Substitutions in a nanobody directed at a Niabella HPt domain-containing protein

The target was an HPt domain-containing protein from Niabella.

Target sequence: MLATMTEPVLHNAETPYNSLDYLKDLLGNDANAVNDILNEIKVQWQEDRLHLGQAVAATDLEEVKRLLHRIKSTFSPLGPGHVLYLGVVTNGESFLEKRGSLSGDQDYWQKFMEDTEQMVGALPKEAH

Starting nanobody, numbered sequentially along the chain: QVQLVESGGGLVQAGGSLRLSCAASGSISSVDHLGWYRQAPGKQRELVATIIGGSTKYYADSVKGRFTISRDNAKNTVYLQMNSLKPEDTAVYYCRHIVIDDGDADDYWGQGTQVTVSS

Predicted structure:
């Protein structure tokens, strides 16, 4: 197949996805590379979740903002239409911006972390 | 919108080194994906190295340990340091920048720079 890159690599943003197609394209469909990056995403997410939980419990607004940006970067290899990435944008960053504080939202952030964890767990564990 | 200009290619003897640069006309964010690909005559374009998400780096097996990808966000520039060059590294090298926006990705390619490694 001829690889032309004159057009953007896009996934329909109106239909969030949970597939690895974006990551596969990014890595030239190298299954080992895809699996390596998936493992790095999973490992980084575990650290991010721990730190986010601590920042929420400490009501540390600035640290939560910083961590949401970092988590967005953790999921960006999956593509901007992926449910994990969009979840951070919409349920993390946009929610916090509208709220302007962490006051009264401990249960919200706990659910955010639980839902994100469930989606990370649903990522394929074998690329074969 | 985004223009990518590669430089630093040329003729070099086997065992030598080159540093490729890719200057972008727009800002590079921490969520963007950056990469170097190459195409030898009569062959398909192949991935050489990429920085994806934050600073996660991946290298094709054929260049691992010899090439290093890096970025300088203040200069909007991506680099490929190529050491211990071999004749089989001869190719046109292209940089790729995928700009991530909320819900969208825009994929840009540079014009290419020739790298020729003589034996």
């Amino acid at each position: 197949m001829l690889a032309t890159m004159t057009e953007p690599v896009l996934h329909n943003a109106e239909t969030p996805y949970n597939s690895l197609d974006y990551l596969k394209d990014l890595l030239g469909n190298d299954a080992n590379a895809v699996n390596d990056i998936l493992n790095e995403i999973k490992v980084q997410w575990q650290e991010d979740r721990l730190h986010l939980g601590q920042a929420v419990a400490a009501t540390d607004l600035e640290e939560v903002k910083r961590l949401l940006h970092r988590i967005k970067s953790t999921f960006s290899p999956l593509g901007p239409g992926h449910v994990l990435y969009l979840g951070v944008v919409t349920n993390g960053e946009s929610f916090l911006e509208k709220r302007g504080s962490l006051s009264g939202d401990q249960d919200y952030w706990q659910k955010f972390m639980e839902d994100t964890e469930q989606m990370v767990g649903a990522l394929p564990k074998e690329a074969h | 919108q985004v223009q990518l200009v590669e430089s630093g290619g040329g003729l070099v003897q086997a065992g030598g080194s080159l540093r490729l640069s890719c200057a972008a006309s727009g800002s590079i964010s921490s969520v963007d994906h950056l990469g170097w690909y190459r195409q030898a005559p009569g062959k398909q374009r192949e991935l050489v190295a990429t920085i994806i998400g934050g600073s996660t780096k991946y290298y094709a097996d054929s260049v691992k340990g010899r090439f290093t990808i890096s970025r300088d966000n203040a200069k909007n520039t991506v680099y490929l340091q190529m050491n211990s060059l071999k004749p089989e590294d001869t190719a046109v090298y292209y940089c790729r920048h995928i700009v991530i926006d909320d819900g969208d990705a825009d994929d840009y390619w540079g014009q290419g720079t020739q790298v020729t490694v003589s034996s």

All structures and effects on binding described here were predicted by computation, and none was measured.

1. Carrying p.Tyr58Phe/p.Asp104Glu, the binder was predicted to bind like the starting design, which remained the incumbent. Without its hydroxyl, the CDR2 ring at 58 still lay against target Ala33 and also reached Leu27. In CDR3, the longer Glu104 met target His11, whereas aspartate had grazed Ala13 and Pro80. Binder Tyr37 lost its hydrogen bond to the target's Leu26 backbone, perhaps offsetting these additions.

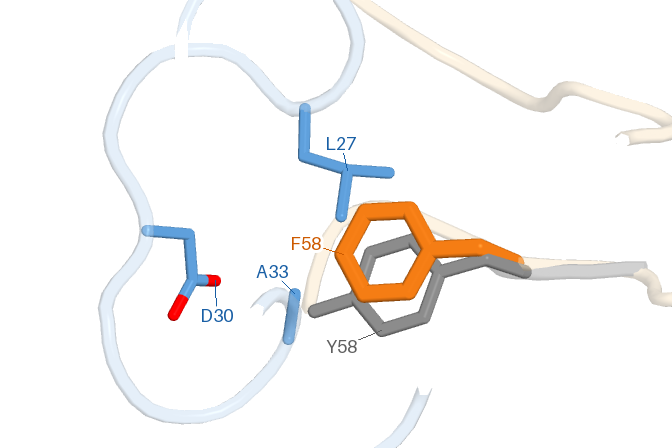
The p.Tyr58Phe site near target Leu27 and Ala33, with the old side chain gray, the new one orange and target residues blue. These views use one predicted model apiece and draw its polar contacts as dashes; the text follows the consensus of the predictions, so the two can differ.

2. The pair p.Ile98Ser/p.Asp104Ser left predicted binding unchanged and was not kept. Both CDR3 positions only skimmed the target before and after, so smaller side chains probably sacrificed little. A backbone hydrogen bond formed between binder Ala105 and target His11, while one between binder Val31 and target Ser76 disappeared.

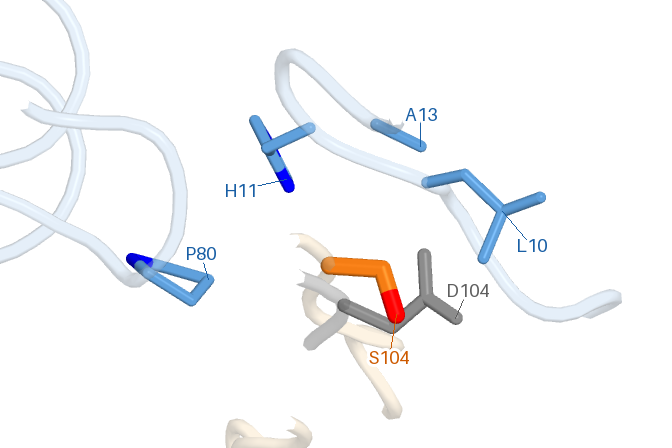
The p.Asp104Ser site near target His11, Ala13 and Pro80.

3. For p.Ile100Tyr/p.Asp107Tyr, the finding was that predicted binding deteriorated sharply, and the incumbent stood. In CDR3, Ile100 had rested on target Pro80 and Tyr85, and Asp107 had brushed Pro8. The variant could not be placed reliably. Two added rings may have crowded the loop, but neither could be blamed individually.

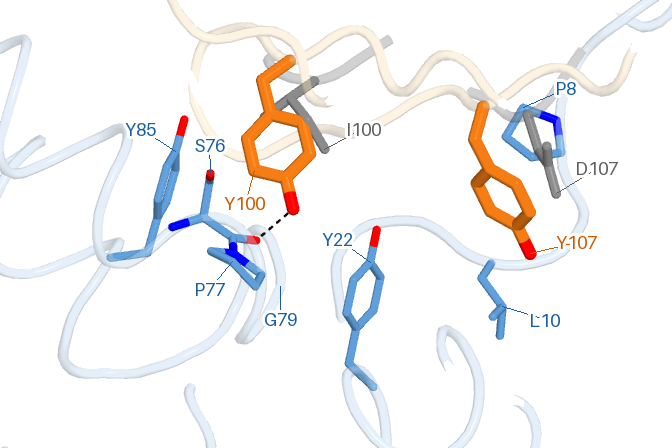
The p.Ile100Tyr/p.Asp107Tyr sites with target Pro8, Tyr22 and Tyr85.

4. With p.Gly54Ser/p.Ile98Thr, the binder was expected to engage the target as before, and the pair was set aside. Ser54 in CDR2 just reached target Ser73, where glycine had made no lasting contact, and Thr98 remained marginal beside target Tyr22. A new hydrogen bond from binder His33 to that tyrosine brought no evident benefit.

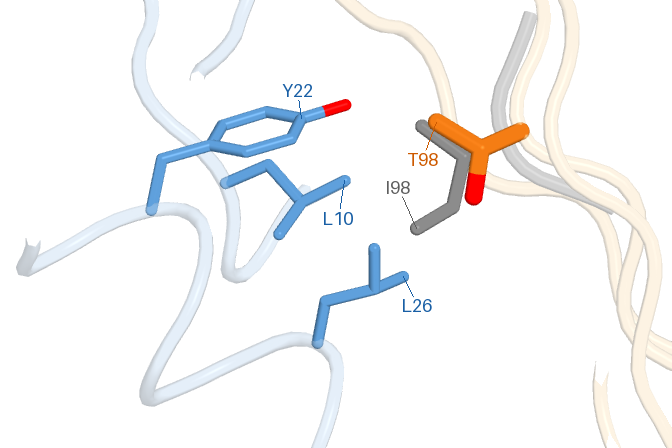
The p.Ile98Thr site near target Tyr22 and Leu26.

5. Carrying p.Val31Gln/p.Ile100Leu, the binder matched the incumbent in predicted binding and did not replace it. In CDR1, Val31 had touched target Lys72 and made a backbone hydrogen bond to Ser76; the polar glutamine bonded instead to target His69 and Ser73. Binder Ser30 lost its own bond to His69, suggesting an exchange with little net gain. Leu100 kept target Pro80 but lost Tyr85.

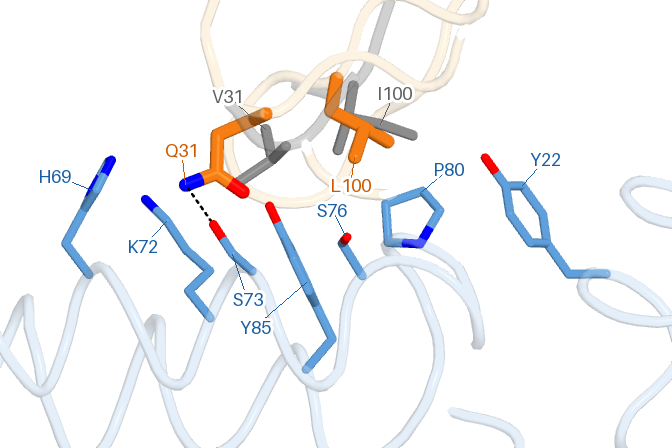
The p.Val31Gln/p.Ile100Leu sites with target His69, Ser73 and Pro80.

6. The substitution p.Asp106Arg made no appreciable difference to modelled binding and was dropped. The CDR3 aspartate had lacked a stable partner, whereas arginine lay against target Pro8 and Leu10. Its positive charge found no salt bridge, which may explain why the longer reach counted for little.

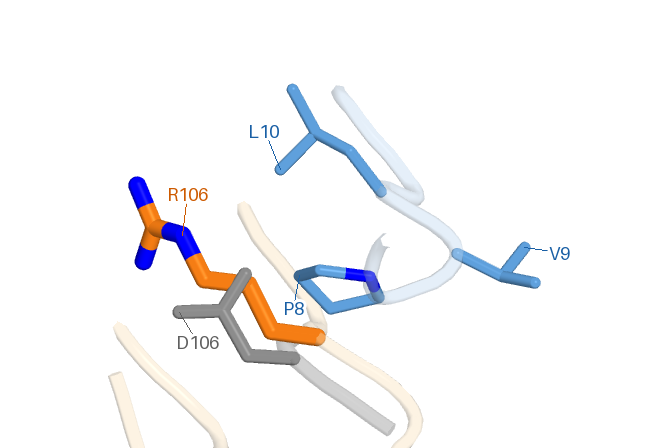
The p.Asp106Arg site near target Pro8, Val9 and Leu10.

7. The result for p.Gly53Tyr was that predicted binding held steady, so glycine stayed. At this previously marginal CDR2 position, tyrosine covered target Ser73, Thr74 and Pro77 and hydrogen-bonded to the Thr74 backbone. The binder shifted, however, and its Ser30 and Val31 lost bonds to target His69 and Ser76. Accommodating the ring apparently cost as much as it returned.

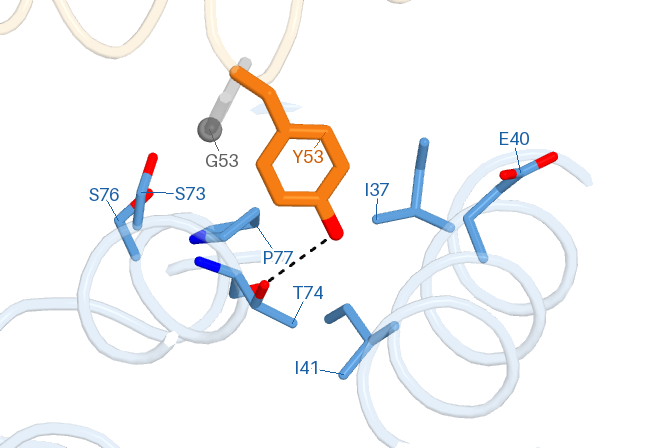
The p.Gly53Tyr site near target Ser73, Thr74 and Pro77.

8. Bearing p.Gly54Ala/p.Tyr58Leu, the binder was predicted to bind as readily as before, and neither substitution was retained. Ala54 only grazed target Ser73. Leu58 traded target Ala33 for Leu27 and Ile37, suggesting that this nonpolar patch accepted an aliphatic side chain as well as a ring.

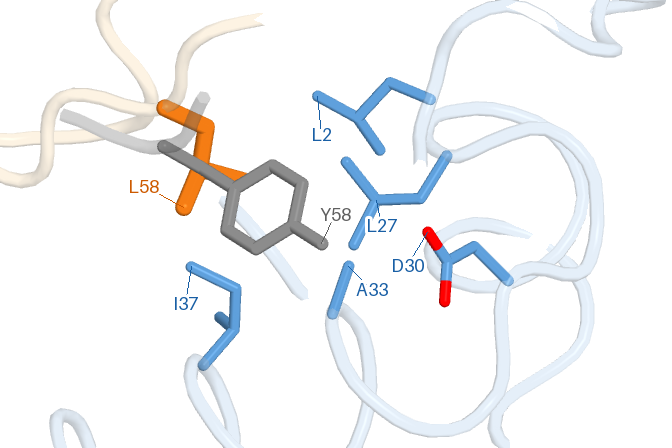
The p.Tyr58Leu site near target Leu27, Ala33 and Ile37.

9. Carrying p.Val31Gln/p.Gly103Tyr, the binder was computed to bind like the incumbent, which stayed. Tyr103 extended CDR3 onto target Leu86, Val89 and Thr90, where glycine had offered little, and Gln31 lay on target Ser73 instead of Lys72. Binder Ile100 and Asp102 lost their packing against target Pro80 and Val89, so the ring seemed mainly to redistribute contact.

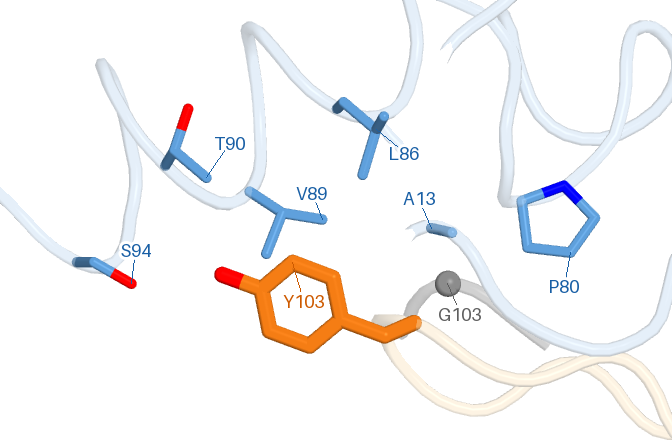
The p.Gly103Tyr site near target Leu86, Val89 and Thr90.

10. The substitution p.Arg96Gly greatly weakened predicted binding and was rejected. Arg96, at the base of CDR3, had formed a salt bridge with target Asp25, and without it no dependable binding arrangement emerged. Both the missing charge and glycine's flexibility could have contributed.

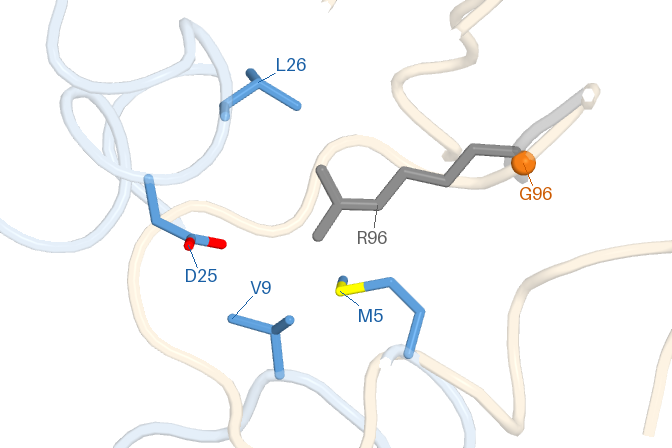
The p.Arg96Gly variant laid onto the earlier design's pose, near target Asp25 and Leu26.

11. For p.Gly54Arg, the finding was that predicted binding improved greatly, and the variant became the incumbent. Where glycine had lacked a partner, Arg54 formed salt bridges with target Glu47 and Asp48, lay along Gln44, Arg70 and Ser73, and shared a backbone hydrogen bond with Ser73. Serine and alanine here, each in a paired substitution, had brought no gain. Reaching the acidic pair with a positive charge therefore probably mattered, outweighing any repulsion from target Arg70.

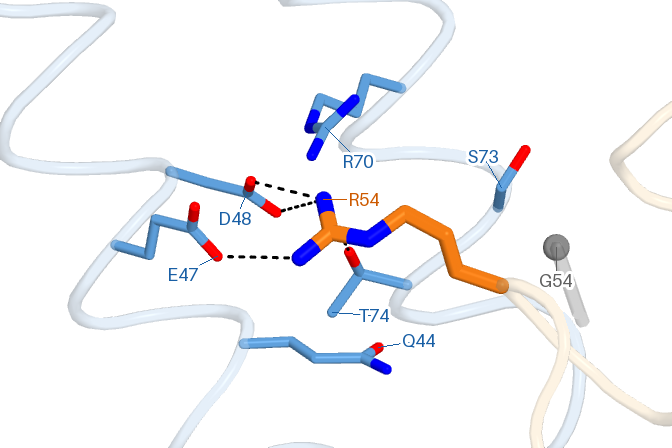
The p.Gly54Arg site near target Glu47, Asp48 and Arg70.

12. With p.Tyr108Leu, the binder was expected to bind less readily than the new incumbent, so tyrosine was kept. This CDR3 ring had only brushed target Thr6, and leucine made no persistent contact. So small a difference in contacts did not explain the loss.

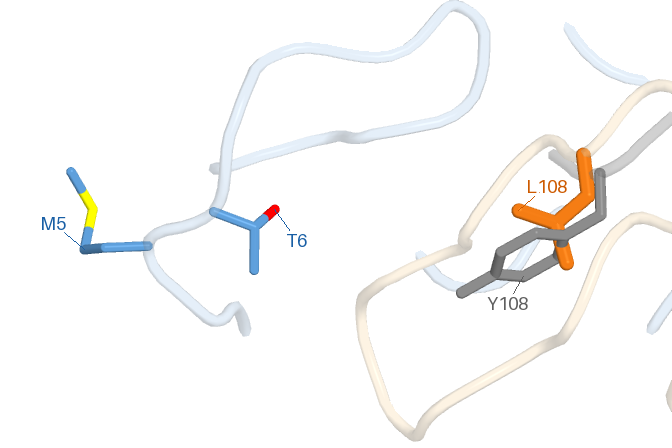
The p.Tyr108Leu site near target Met5 and Thr6.

13. Carrying p.Val31Phe/p.Asp102Val, the binder was predicted to bind worse than the incumbent and was discarded. Val102 preserved CDR3 contact with target Val89 but could not maintain aspartate's salt bridge to Lys72. The binder shifted, Phe31 held none of valine's contacts with target Lys72, Ser73 and Ser76, and binder Ser30 lost its hydrogen bonds. The missing salt bridge was a plausible cause, although this step did not isolate it.

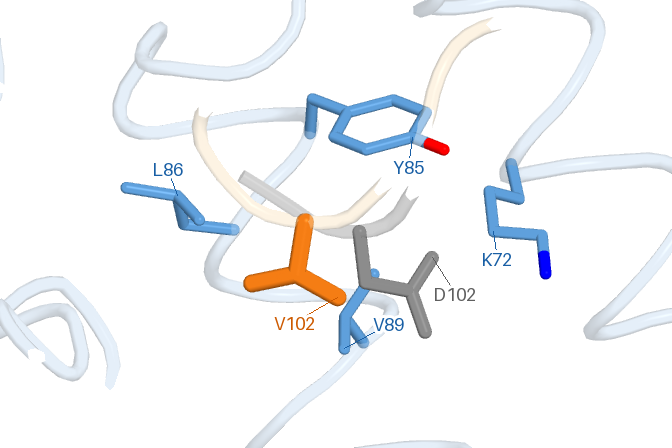
The p.Asp102Val site near target Lys72 and Val89.

14. The substitution p.Arg96Ile severely weakened modelled binding and was not adopted. The variant had no reliable placement, although Arg96 had shown no stable target contact in this incumbent, so contacts alone did not account for the result. Since glycine and isoleucine both failed, arginine may have supported the shape of CDR3 or supplied a useful charge near target Asp25.

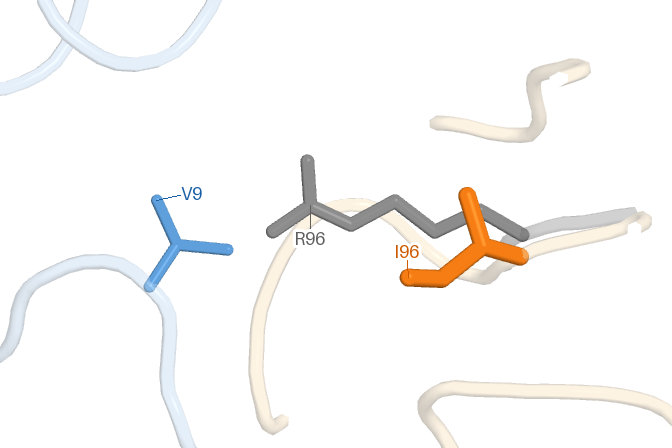
The p.Arg96Ile variant laid onto the earlier design's pose, near target Val9.

15. The result for p.Val31Phe/p.Ala105Tyr was that predicted binding improved, and both substitutions passed into the incumbent. In CDR3, Ala105 had rested only on target Pro80; tyrosine also spanned His11 and Tyr22, with hydrogen bonds to His11 that included one between the backbones. Phe31 this time settled against target His69, Lys72 and Ser73, although binder Ser30 again lost its bonds. The broader aromatic surfaces probably helped, but neither could be credited alone.

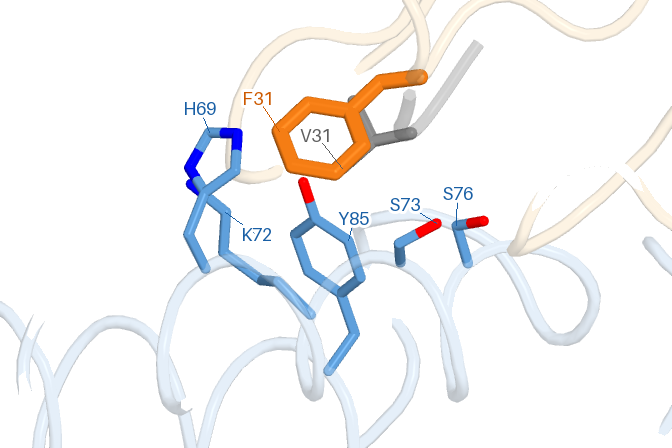
The p.Val31Phe site near target His69, Lys72 and Ser73.

16. Bearing p.Asp101Arg/p.Asp104Ser, the binder was predicted to bind more readily and became the incumbent. Asp101 had grazed target Pro80, and arginine merely skirted Leu10, Pro80 and Tyr85, while position 104 stayed against target Asn12. These contacts did not explain the gain, though reduced repulsion within the acidic CDR3 was one possibility.

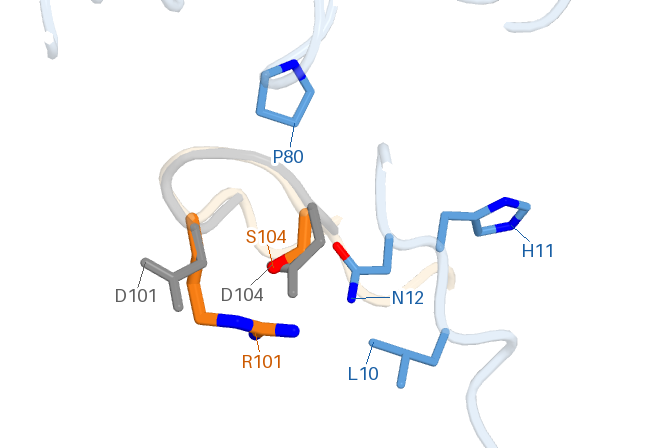
The p.Asp101Arg/p.Asp104Ser sites with target Leu10, Asn12 and Pro80.

17. Carrying p.Ile98Val, the binder equalled the incumbent in predicted binding, and isoleucine stayed. Valine, one carbon smaller, still leaned on target Tyr22, consistent with the earlier tolerance of serine and threonine here.

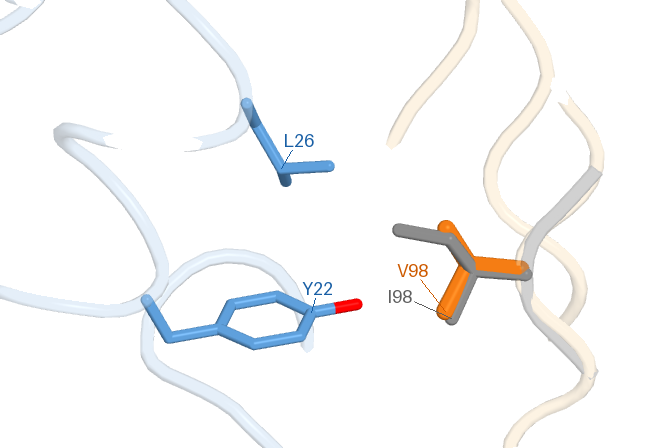
The p.Ile98Val site near target Tyr22 and Leu26.

The best design overall came from step 16 and carried p.Val31Phe/p.Gly54Arg/p.Asp101Arg/p.Asp104Ser/p.Ala105Tyr. Its interface was modelled with confidence, and it was predicted to bind far better than the starting nanobody.

Final sequence: QVQLVESGGGLVQAGGSLRLSCAASGSISSFDHLGWYRQAPGKQRELVATIIGRSTKYYADSVKGRFTISRDNAKNTVYLQMNSLKPEDTAVYYCRHIVIRDGSYDDYWGQGTQVTVSS

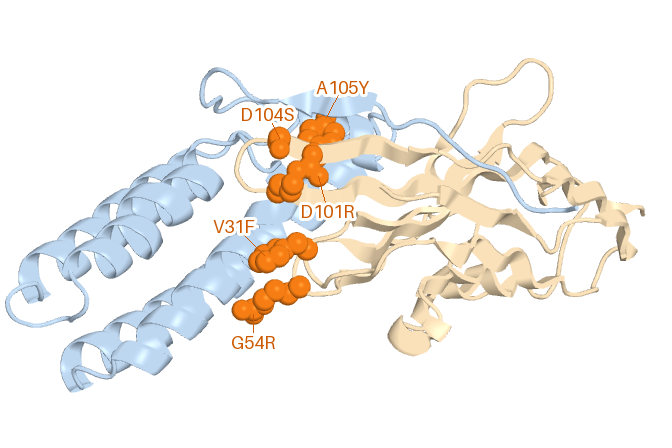
The whole final complex, with the target pale blue, the binder pale orange and side chains that differ from the start as orange spheres.

The predictions favored a long, positive side chain at binder position 54, able to reach target Glu47 and Asp48. They also favored keeping Arg96 and probably Asp102, which formed salt bridges with target Asp25 and Lys72 in the final model. Aromatic residues at 31 and 105 were favored as a pair, the first on the target helix bearing His69 and Ser73, the second among target His11, Tyr22 and Pro80. Binder Arg101 and Ser104 were likewise favored together. Binder His33, Tyr37, Leu47 and Ile52 completed the interface around target Leu26, Leu27 and Pro77, but were never varied.

The predictions argued against replacing binder Arg96, putting leucine at 108, placing tyrosines at both 100 and 107, or combining Phe31 with Val102. Positions 58 and 98 tolerated every alternative tried, while extra contact from 53, 103 or 106 brought no predicted gain in binding.